Designing a minibinder against ribosomal protein S18 acetylase RimI

The target is bacterial RimI: MSMIVSATENDREEILELYRMQKGREFCPWSDDYPSDETISFDLSRDSLFVMKENEKIIAAISIEKDDDVDALDCWDKDLLPGGELARVAVDPSSQSRGIGRQLMEYGMRVLKERGFKSVHFLVNKKNIKAIKCYAPFGFNVVGECFMYDQDFFCYEKALDSFSLKQN

The starting binder is: MLERLRGMTLEEKAAALAEAAALVEGGSPEVEESETEVTILLRYKDKGGKNKREMLRADRHDPEEVARTFAVAIEALERAR

Computed backbone of the complex, before any changes:
Amino acid sequence: MSMIVSATENDREEILELYRMQKGREFCPWSDDYPSDETISFDLSRDSLFVMKENEKIIAAISIEKDDDVDALDCWDKDLLPGGELARVAVDPSSQSRGIGRQLMEYGMRVLKERGFKSVHFLVNKKNIKAIKCYAPFGFNVVGECFMYDQDFFCYEKALDSFSLKQN
Amino acid sequence: MLERLRGMTLEEKAAALAEAAALVEGGSPEVEESETEVTILLRYKDKGGKNKREMLRADRHDPEEVARTFAVAIEALERAR
Repeated sequence: MSMIVSATENDREEILELYRMQKGREFCPWSDDYPSDETISFDLSRDSLFVMKENEKIIAAISIEKDDDVDALDCWDKDLLPGGELARVAVDPSSQSRGIGRQLMEYGMRVLKERGFKSVHFLVNKKNIKAIKCYAPFGFNVVGECFMYDQDFFCYEKALDSFSLKQN
Repeated sequence: MLERLRGMTLEEKAAALAEAAALVEGGSPEVEESETEVTILLRYKDKGGKNKREMLRADRHDPEEVARTFAVAIEALERAR
């Protein structure tokens, strides 16, 4: 049994540890400087940091991001504004291959829809084939490409008005 | 509580959850089922008036896990009552 909930201040140190576990992973440029305590504080202040708990332990996290540089990209559909960004997906390495990334994305999209966003968007490194395959069942549109944060990204977007959590 | 839930069908568990939610401000349970999973989406206000949103998921083919998942959801509502 797993549970996804909003993080609280009491979760800070466990979340930071989870982020540090991601260092060195393929296509993960995270470091001791990012994500930081300030990143966690920013996300907590907007109720935008969510955690998956299993046996009372945090095994995964996702954030709703607010990044003005990403929002300013030309590729987002103007008819789908406002769009919300999902970012900072982290999964405990010992919990891989259990569909956790999918569950976090579903939860994040539900939250965005409830907050009045018309679309979801995010960036995926073009070489991150594992992530691209993980997200394929959602039917995201590749609406552009960008170079940002020293990486080449696909820009993914999906309308939330038709989003359904019907699963086979 | 868990013993009682073990003896229920999924429909009976969902009804028990709905009864618990009805006693809590803003209580709004949703139960979804797929081929592999049972999902509970639970909204309510806690005693401090804070809006809570929780998603709980169980393996549909593990009856004990399903029962525990409903128990956790109902206990959260009971604490908010």

All structures and changes in binding described here are computed predictions, not measurements.

1. Binder arginine 53, on the third strand, is swapped to lysine. It has no contacts to go by, since the starting design cannot be placed reliably on the target. Does the variant retain, exceed or fall short of the start's predicted binding? It falls short. The variant cannot be placed reliably either, so the comparison is uncertain and no contact explains it. The start remains the running best.

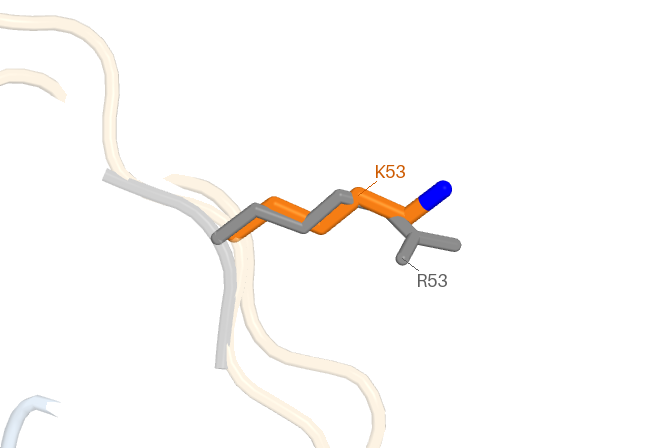
Arginine 53 to lysine, with the old binder laid onto the new pose, the old side chain gray and the new one orange; target residues, blue in close-ups, are too distant to appear. Here and below, any dashes link polar atoms that lie close in one sampled model; some don't hold up in repeat predictions, and the text doesn't count them.

2. Suppose the binder's third strand carries a swap of arginine 57 to phenylalanine, again with no known contacts beforehand. What happens to predicted binding? It improves greatly. The binder now has a definite position, in which Phe57 forms a backbone hydrogen bond with target Ser2 and rests against target Ile4, Met52 and Gln103. The ring probably anchors the strand by covering this largely nonpolar patch. This variant becomes the running best.

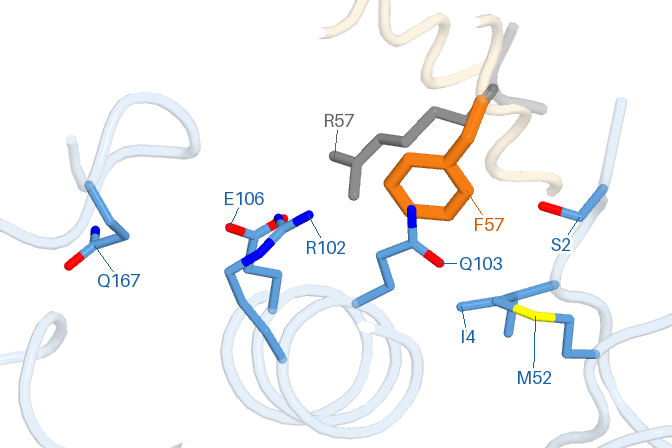
Arginine 57 to phenylalanine, with target residues including Ser2, Ile4, Met52 and Gln103.

3. Is predicted binding diminished by swapping binder phenylalanine 57 to aspartate, replacing the ring that lies against target Ile4, Met52 and Gln103? Yes, severely. The binder no longer finds a dependable position. A short, charged side chain is presumably a poor partner for isoleucine and methionine, because it is costly to pull out of water. Phe57 stays.

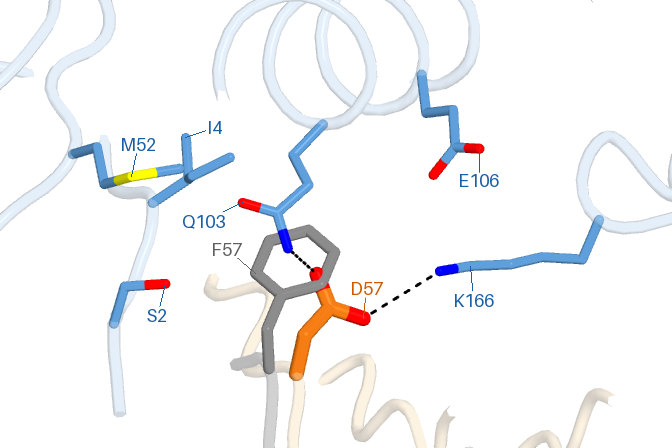
Phenylalanine 57 to aspartate, with target residues including Ser2, Ile4, Met52 and Gln103.

4. Binder Met55, also on the third strand, pairs its backbone with target Ile4 and touches target Tyr107. Does methionine 55 to tyrosine belong under stronger binder, weaker binder or no change? It is predicted to give a much weaker binder. No reliable complex emerges, so the cause is unclear, though a rigid ring may fit less easily than flexible methionine. Met55 is kept.

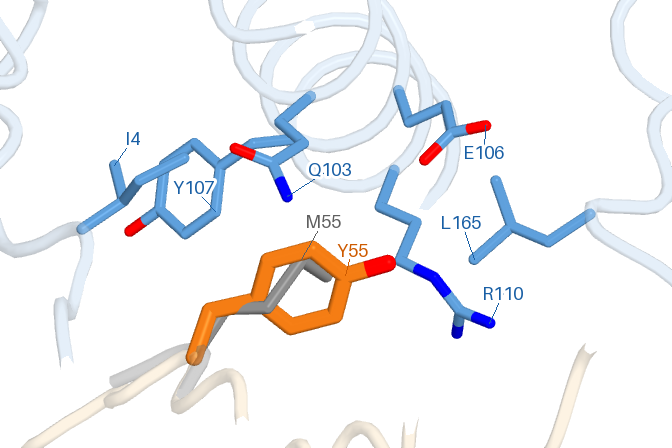
Methionine 55 to tyrosine, with target residues including Ile4, Tyr107 and Arg110.

5. In the running best, binder Arg53 hydrogen-bonds through its backbone to target Tyr107, contacts target Tyr107, Val111 and Glu114, and forms a salt bridge with that glutamate, close to target Arg115. Is predicted binding increased, decreased or unchanged by arginine 53 to methionine? It is greatly increased. Met53 keeps the backbone bond and lies against target Arg110, Val111 and Glu114, while binder Glu65 gains a hydrogen bond to the backbone of target Met1. Nonpolar packing and relief from repulsion by Arg115 probably outweigh the lost salt bridge. Met53 joins Phe57 in the running best.

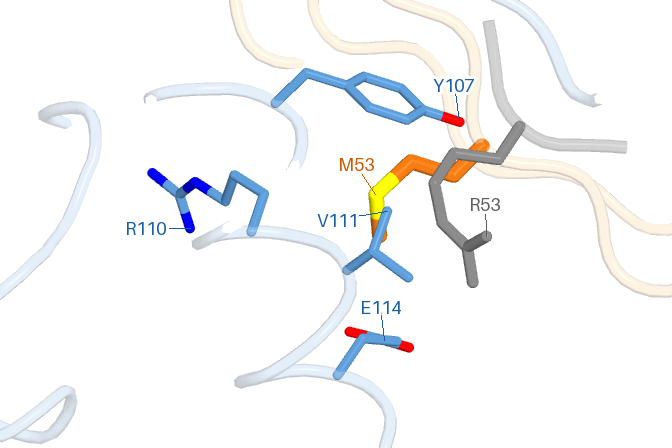
Arginine 53 to methionine, beside target Tyr107, Arg110, Val111 and Glu114.

6. Binder Glu65, on the third helix, rests on target Met1 and hydrogen-bonds to its backbone. How does glutamate 65 to histidine affect recognition of the target? Predicted recognition suffers badly. His65 only grazes Met1 and the hydrogen bond is gone, although binder Glu32 gains contact with target Leu165. Glutamate's reach and ability to accept a hydrogen bond seem to suit this end of the target chain. Glu65 stays.

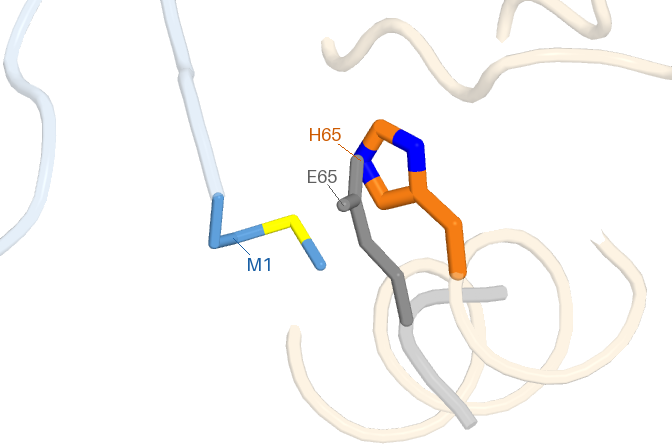
Glutamate 65 to histidine, beside target Met1.

7. Swapping binder methionine 53 to alanine shortens the side chain that meets target Arg110, Val111 and Glu114. Does the variant retain, exceed or fall short of the running best's predicted binding? It falls far short. Ala53 keeps only the backbone bond to target Tyr107. New contacts from binder Glu32 and Met55 to target Leu165, and from binder Arg43 to target Glu114, do not compensate, which suggests that side-chain packing matters at position 53. Met53 is kept.

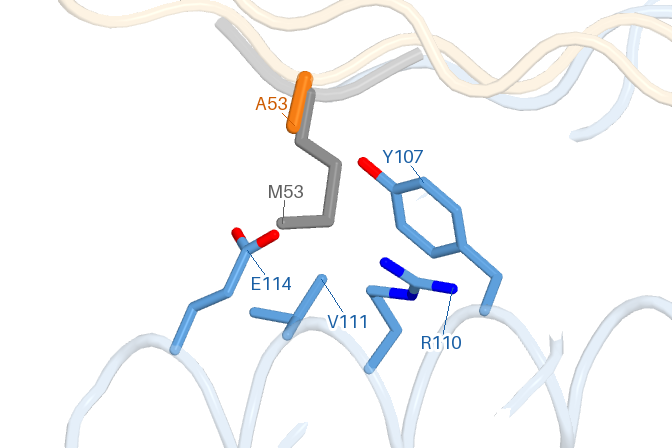
Methionine 53 to alanine, beside target Tyr107, Arg110, Val111 and Glu114.

8. Suppose phenylalanine 57 to arginine restores the binder's original residue in place of the ring on target Ile4, Met52 and Gln103, now with Met53 present. What happens to binding? It is expected to weaken sharply. Arg57 keeps the backbone bond to target Ser2, touches and hydrogen-bonds to target Gln103, and forms a salt bridge with target Glu106. However, it leaves Ile4 and Met52, and binder Glu37 loses its salt bridge to target Arg102 and its hydrogen bond to Gln103. The new polar links apparently cannot repay these losses, even with binder Met55 now packing against Ile4. Phe57 stays.

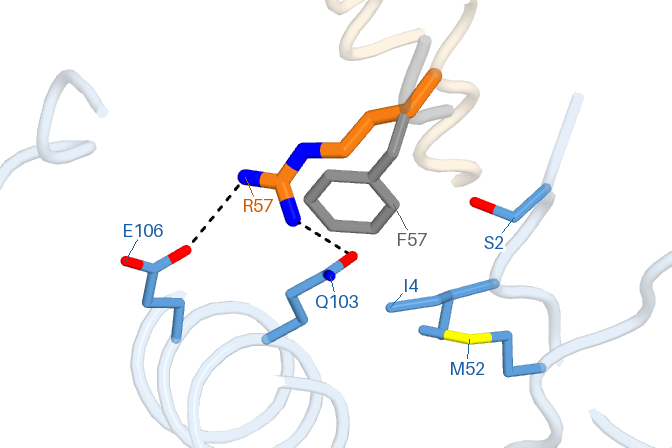
Phenylalanine 57 to arginine, with target Ser2, Ile4, Met52, Gln103 and Glu106.

9. Binder Met55 still pairs with target Ile4 and touches target Tyr107. With Met53 in place, is predicted binding diminished by methionine 55 to tyrosine? Yes, greatly. Tyr55 keeps the backbone bond and packs against both Ile4 and Tyr107, but binder Met53 loses contact with target Glu114, and binder Phe57 with target Met52. The bulkier ring may gain its own contact at the expense of its neighbours along the strand. Met55 remains.

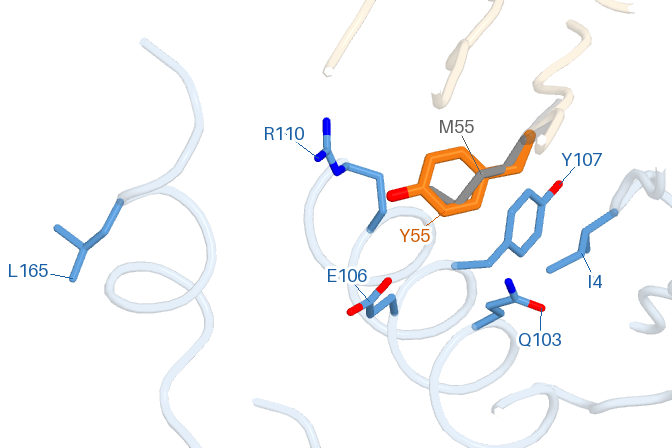
Methionine 55 to tyrosine, with target residues including Ile4, Gln103 and Tyr107.

10. Methionine 53 to aspartate puts a negative charge where the binder meets target Arg110, Val111 and Glu114. Does this give a stronger binder, a weaker binder or no change? The prediction is a weaker binder. Asp53 keeps the backbone bond to target Tyr107 and forms a salt bridge with Arg110, but loses methionine's packing. Binder Glu32 and Arg43 gain contact with target Leu165 and Glu114, respectively. The salt bridge may explain why the loss is milder than with alanine. Met53 stays.

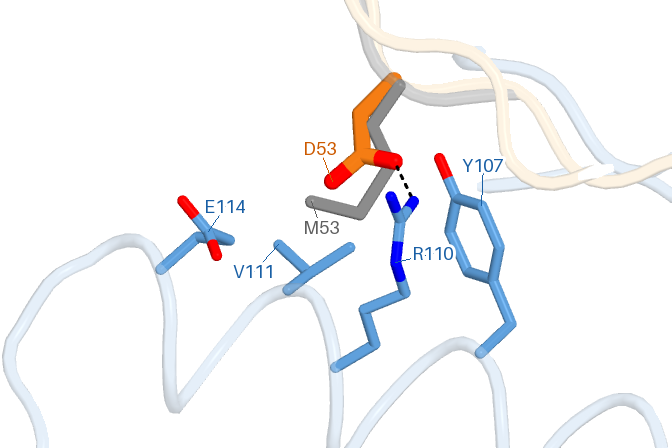
Methionine 53 to aspartate, beside target Tyr107, Arg110, Val111 and Glu114.

11. Binder Val31, on the first strand, makes no lasting contact with the target. Is predicted binding increased, decreased or unchanged by valine 31 to aspartate? It is greatly decreased, and the binder can no longer be placed with confidence. Direct contacts do not explain this. Valine favors strands and aspartate generally does not, so the swap may disturb the binder's own sheet. Val31 is kept.

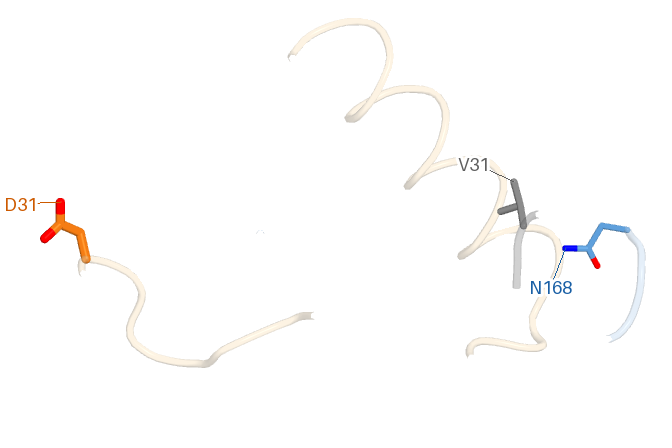
Valine 31 to aspartate, with the variant laid onto the earlier design's pose and target Asn168 drawn.

12. Phenylalanine 57 to glycine removes the binder side chain that covers target Ile4, Met52 and Gln103. What does this mean for recognition of the target? Modelled recognition suffers greatly. Gly57 holds only the backbone bond to target Ser2, although binder Met55 gains packing against Ile4. Backbone pairing appears to be no substitute for the ring, and glycine may also loosen the strand. Phe57 remains.

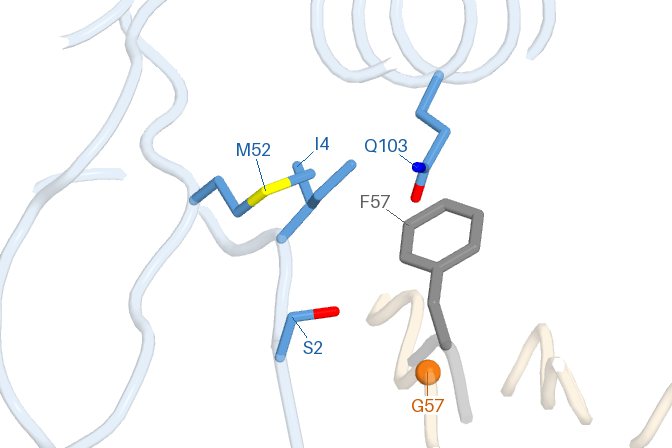
Phenylalanine 57 to glycine, with target Ser2, Ile4, Met52 and Gln103.

13. Binder Glu25 lies in a loop and has no persistent contact with the target. Does the glutamate 25 to proline variant retain, exceed or fall short of the running best's predicted binding? It exceeds it. Pro25 makes no lasting target contact either, though binder Glu32 now touches target Leu165. That contact also appears in losing variants, so it hardly explains the gain. Proline may instead stiffen the loop in a useful shape. Pro25 joins Met53 and Phe57 in the running best.

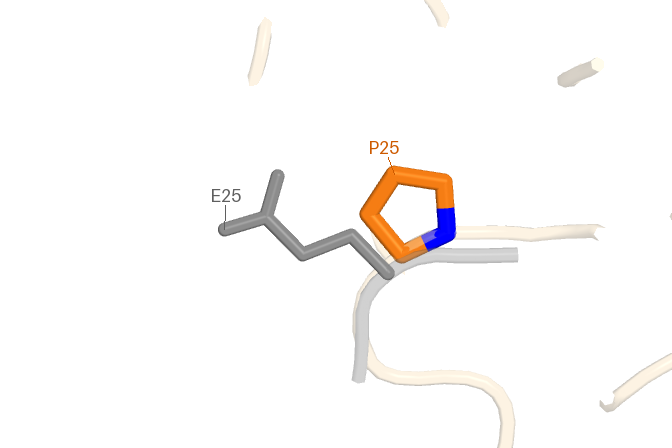
Glutamate 25 to proline, with no target residue near enough to be drawn.

14. Binder Met53 now lies against target Tyr107 as well as Arg110, Val111 and Glu114. Suppose methionine 53 to glutamate is introduced: what happens to binding? It is predicted to weaken. Glu53 keeps the backbone bond to Tyr107 but packs only against Val111. Glutamate has roughly methionine's length, so reach alone seems insufficient, and its charged tip probably suits this surface less well. Met53 stays.

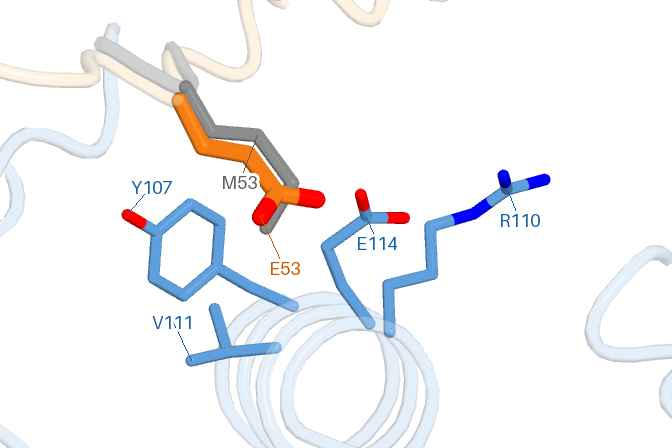
Methionine 53 to glutamate, beside target Tyr107, Arg110, Val111 and Glu114.

15. Binder Thr69, on the third helix, touches target Met1. Is predicted binding diminished by threonine 69 to serine? No, it is about the same. Ser69 still touches Met1, binder Val72 gains contact with target Met3, and binder Arg43 is no longer near the like charge of target Arg110. Threonine's extra methyl group seems dispensable, but with no clear gain the running best keeps Thr69.

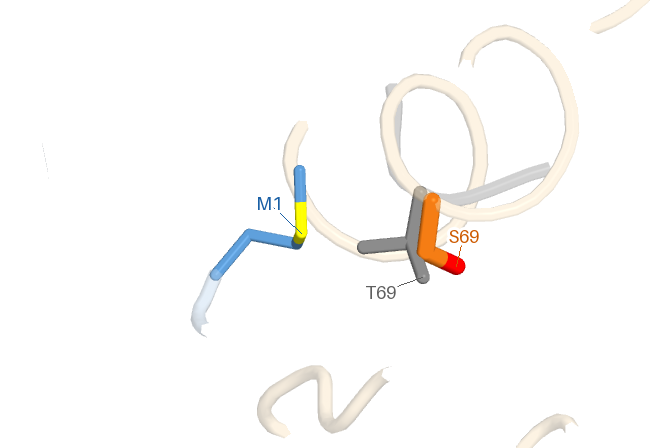
Threonine 69 to serine, beside target Met1.

16. Methionine 53 to lysine places a positive charge where the binder rests on target Tyr107, Arg110, Val111 and Glu114. Does it belong under stronger binder, weaker binder or no change? It is predicted to give a much weaker binder. Lys53 touches Tyr107 and Glu114 and forms a salt bridge with the latter, but loses the backbone bond to Tyr107 and the packing against Arg110 and Val111. Binder Glu65 also loses its hydrogen bond to target Met1. As with arginine, pairing with Glu114 seems worth less than methionine's uncharged fit. Met53 is kept.

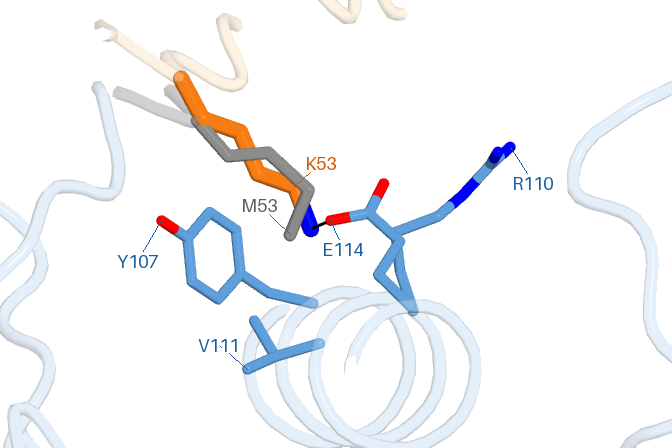
Methionine 53 to lysine, beside target Tyr107, Arg110, Val111 and Glu114.

The best design overall combines glutamate 25 to proline, arginine 53 to methionine and arginine 57 to phenylalanine. It has a confidently modelled interface and is predicted to bind far better than the start.

Its sequence is: MLERLRGMTLEEKAAALAEAAALVPGGSPEVEESETEVTILLRYKDKGGKNKMEMLFADRHDPEEVARTFAVAIEALERAR

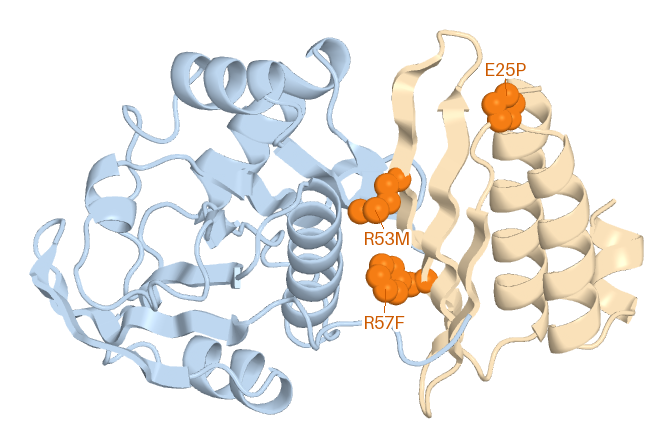
The whole final complex, with the target pale blue, the binder pale orange and the side chains that differ from the start as orange spheres.

The predictions favor a binder whose third strand pairs with target Ser2 and Ile4 through the backbones of positions 57 and 55, and presents nonpolar side chains. Among the residues tried, binder position 57 does best with phenylalanine, which covers target Ile4, Met52 and Gln103. Position 55 prefers flexible methionine to tyrosine beside target Tyr107. Position 53 favors long, uncharged methionine against target Tyr107, Arg110, Val111 and Glu114, a reminder that charged residues also offer carbon chains to pack against.

Around this strand, the predictions favor keeping binder Glu65 hydrogen-bonded to target Met1, while position 69 accepts threonine or serine. The final model also has salt bridges from binder Glu30, Glu37 and Arg43 to target Arg110, Arg102 and Glu114, respectively, though no swap tests them directly. Binder Pro25 and Val31 are favored without lasting target contacts, perhaps because they support the fold.

The changes to avoid in the binder, according to these predictions, are charged or very small residues at 53 and 57, tyrosine at 55, histidine at 65 and aspartate at 31. At 53 and 57, even a new salt bridge does not make up for lost nonpolar packing.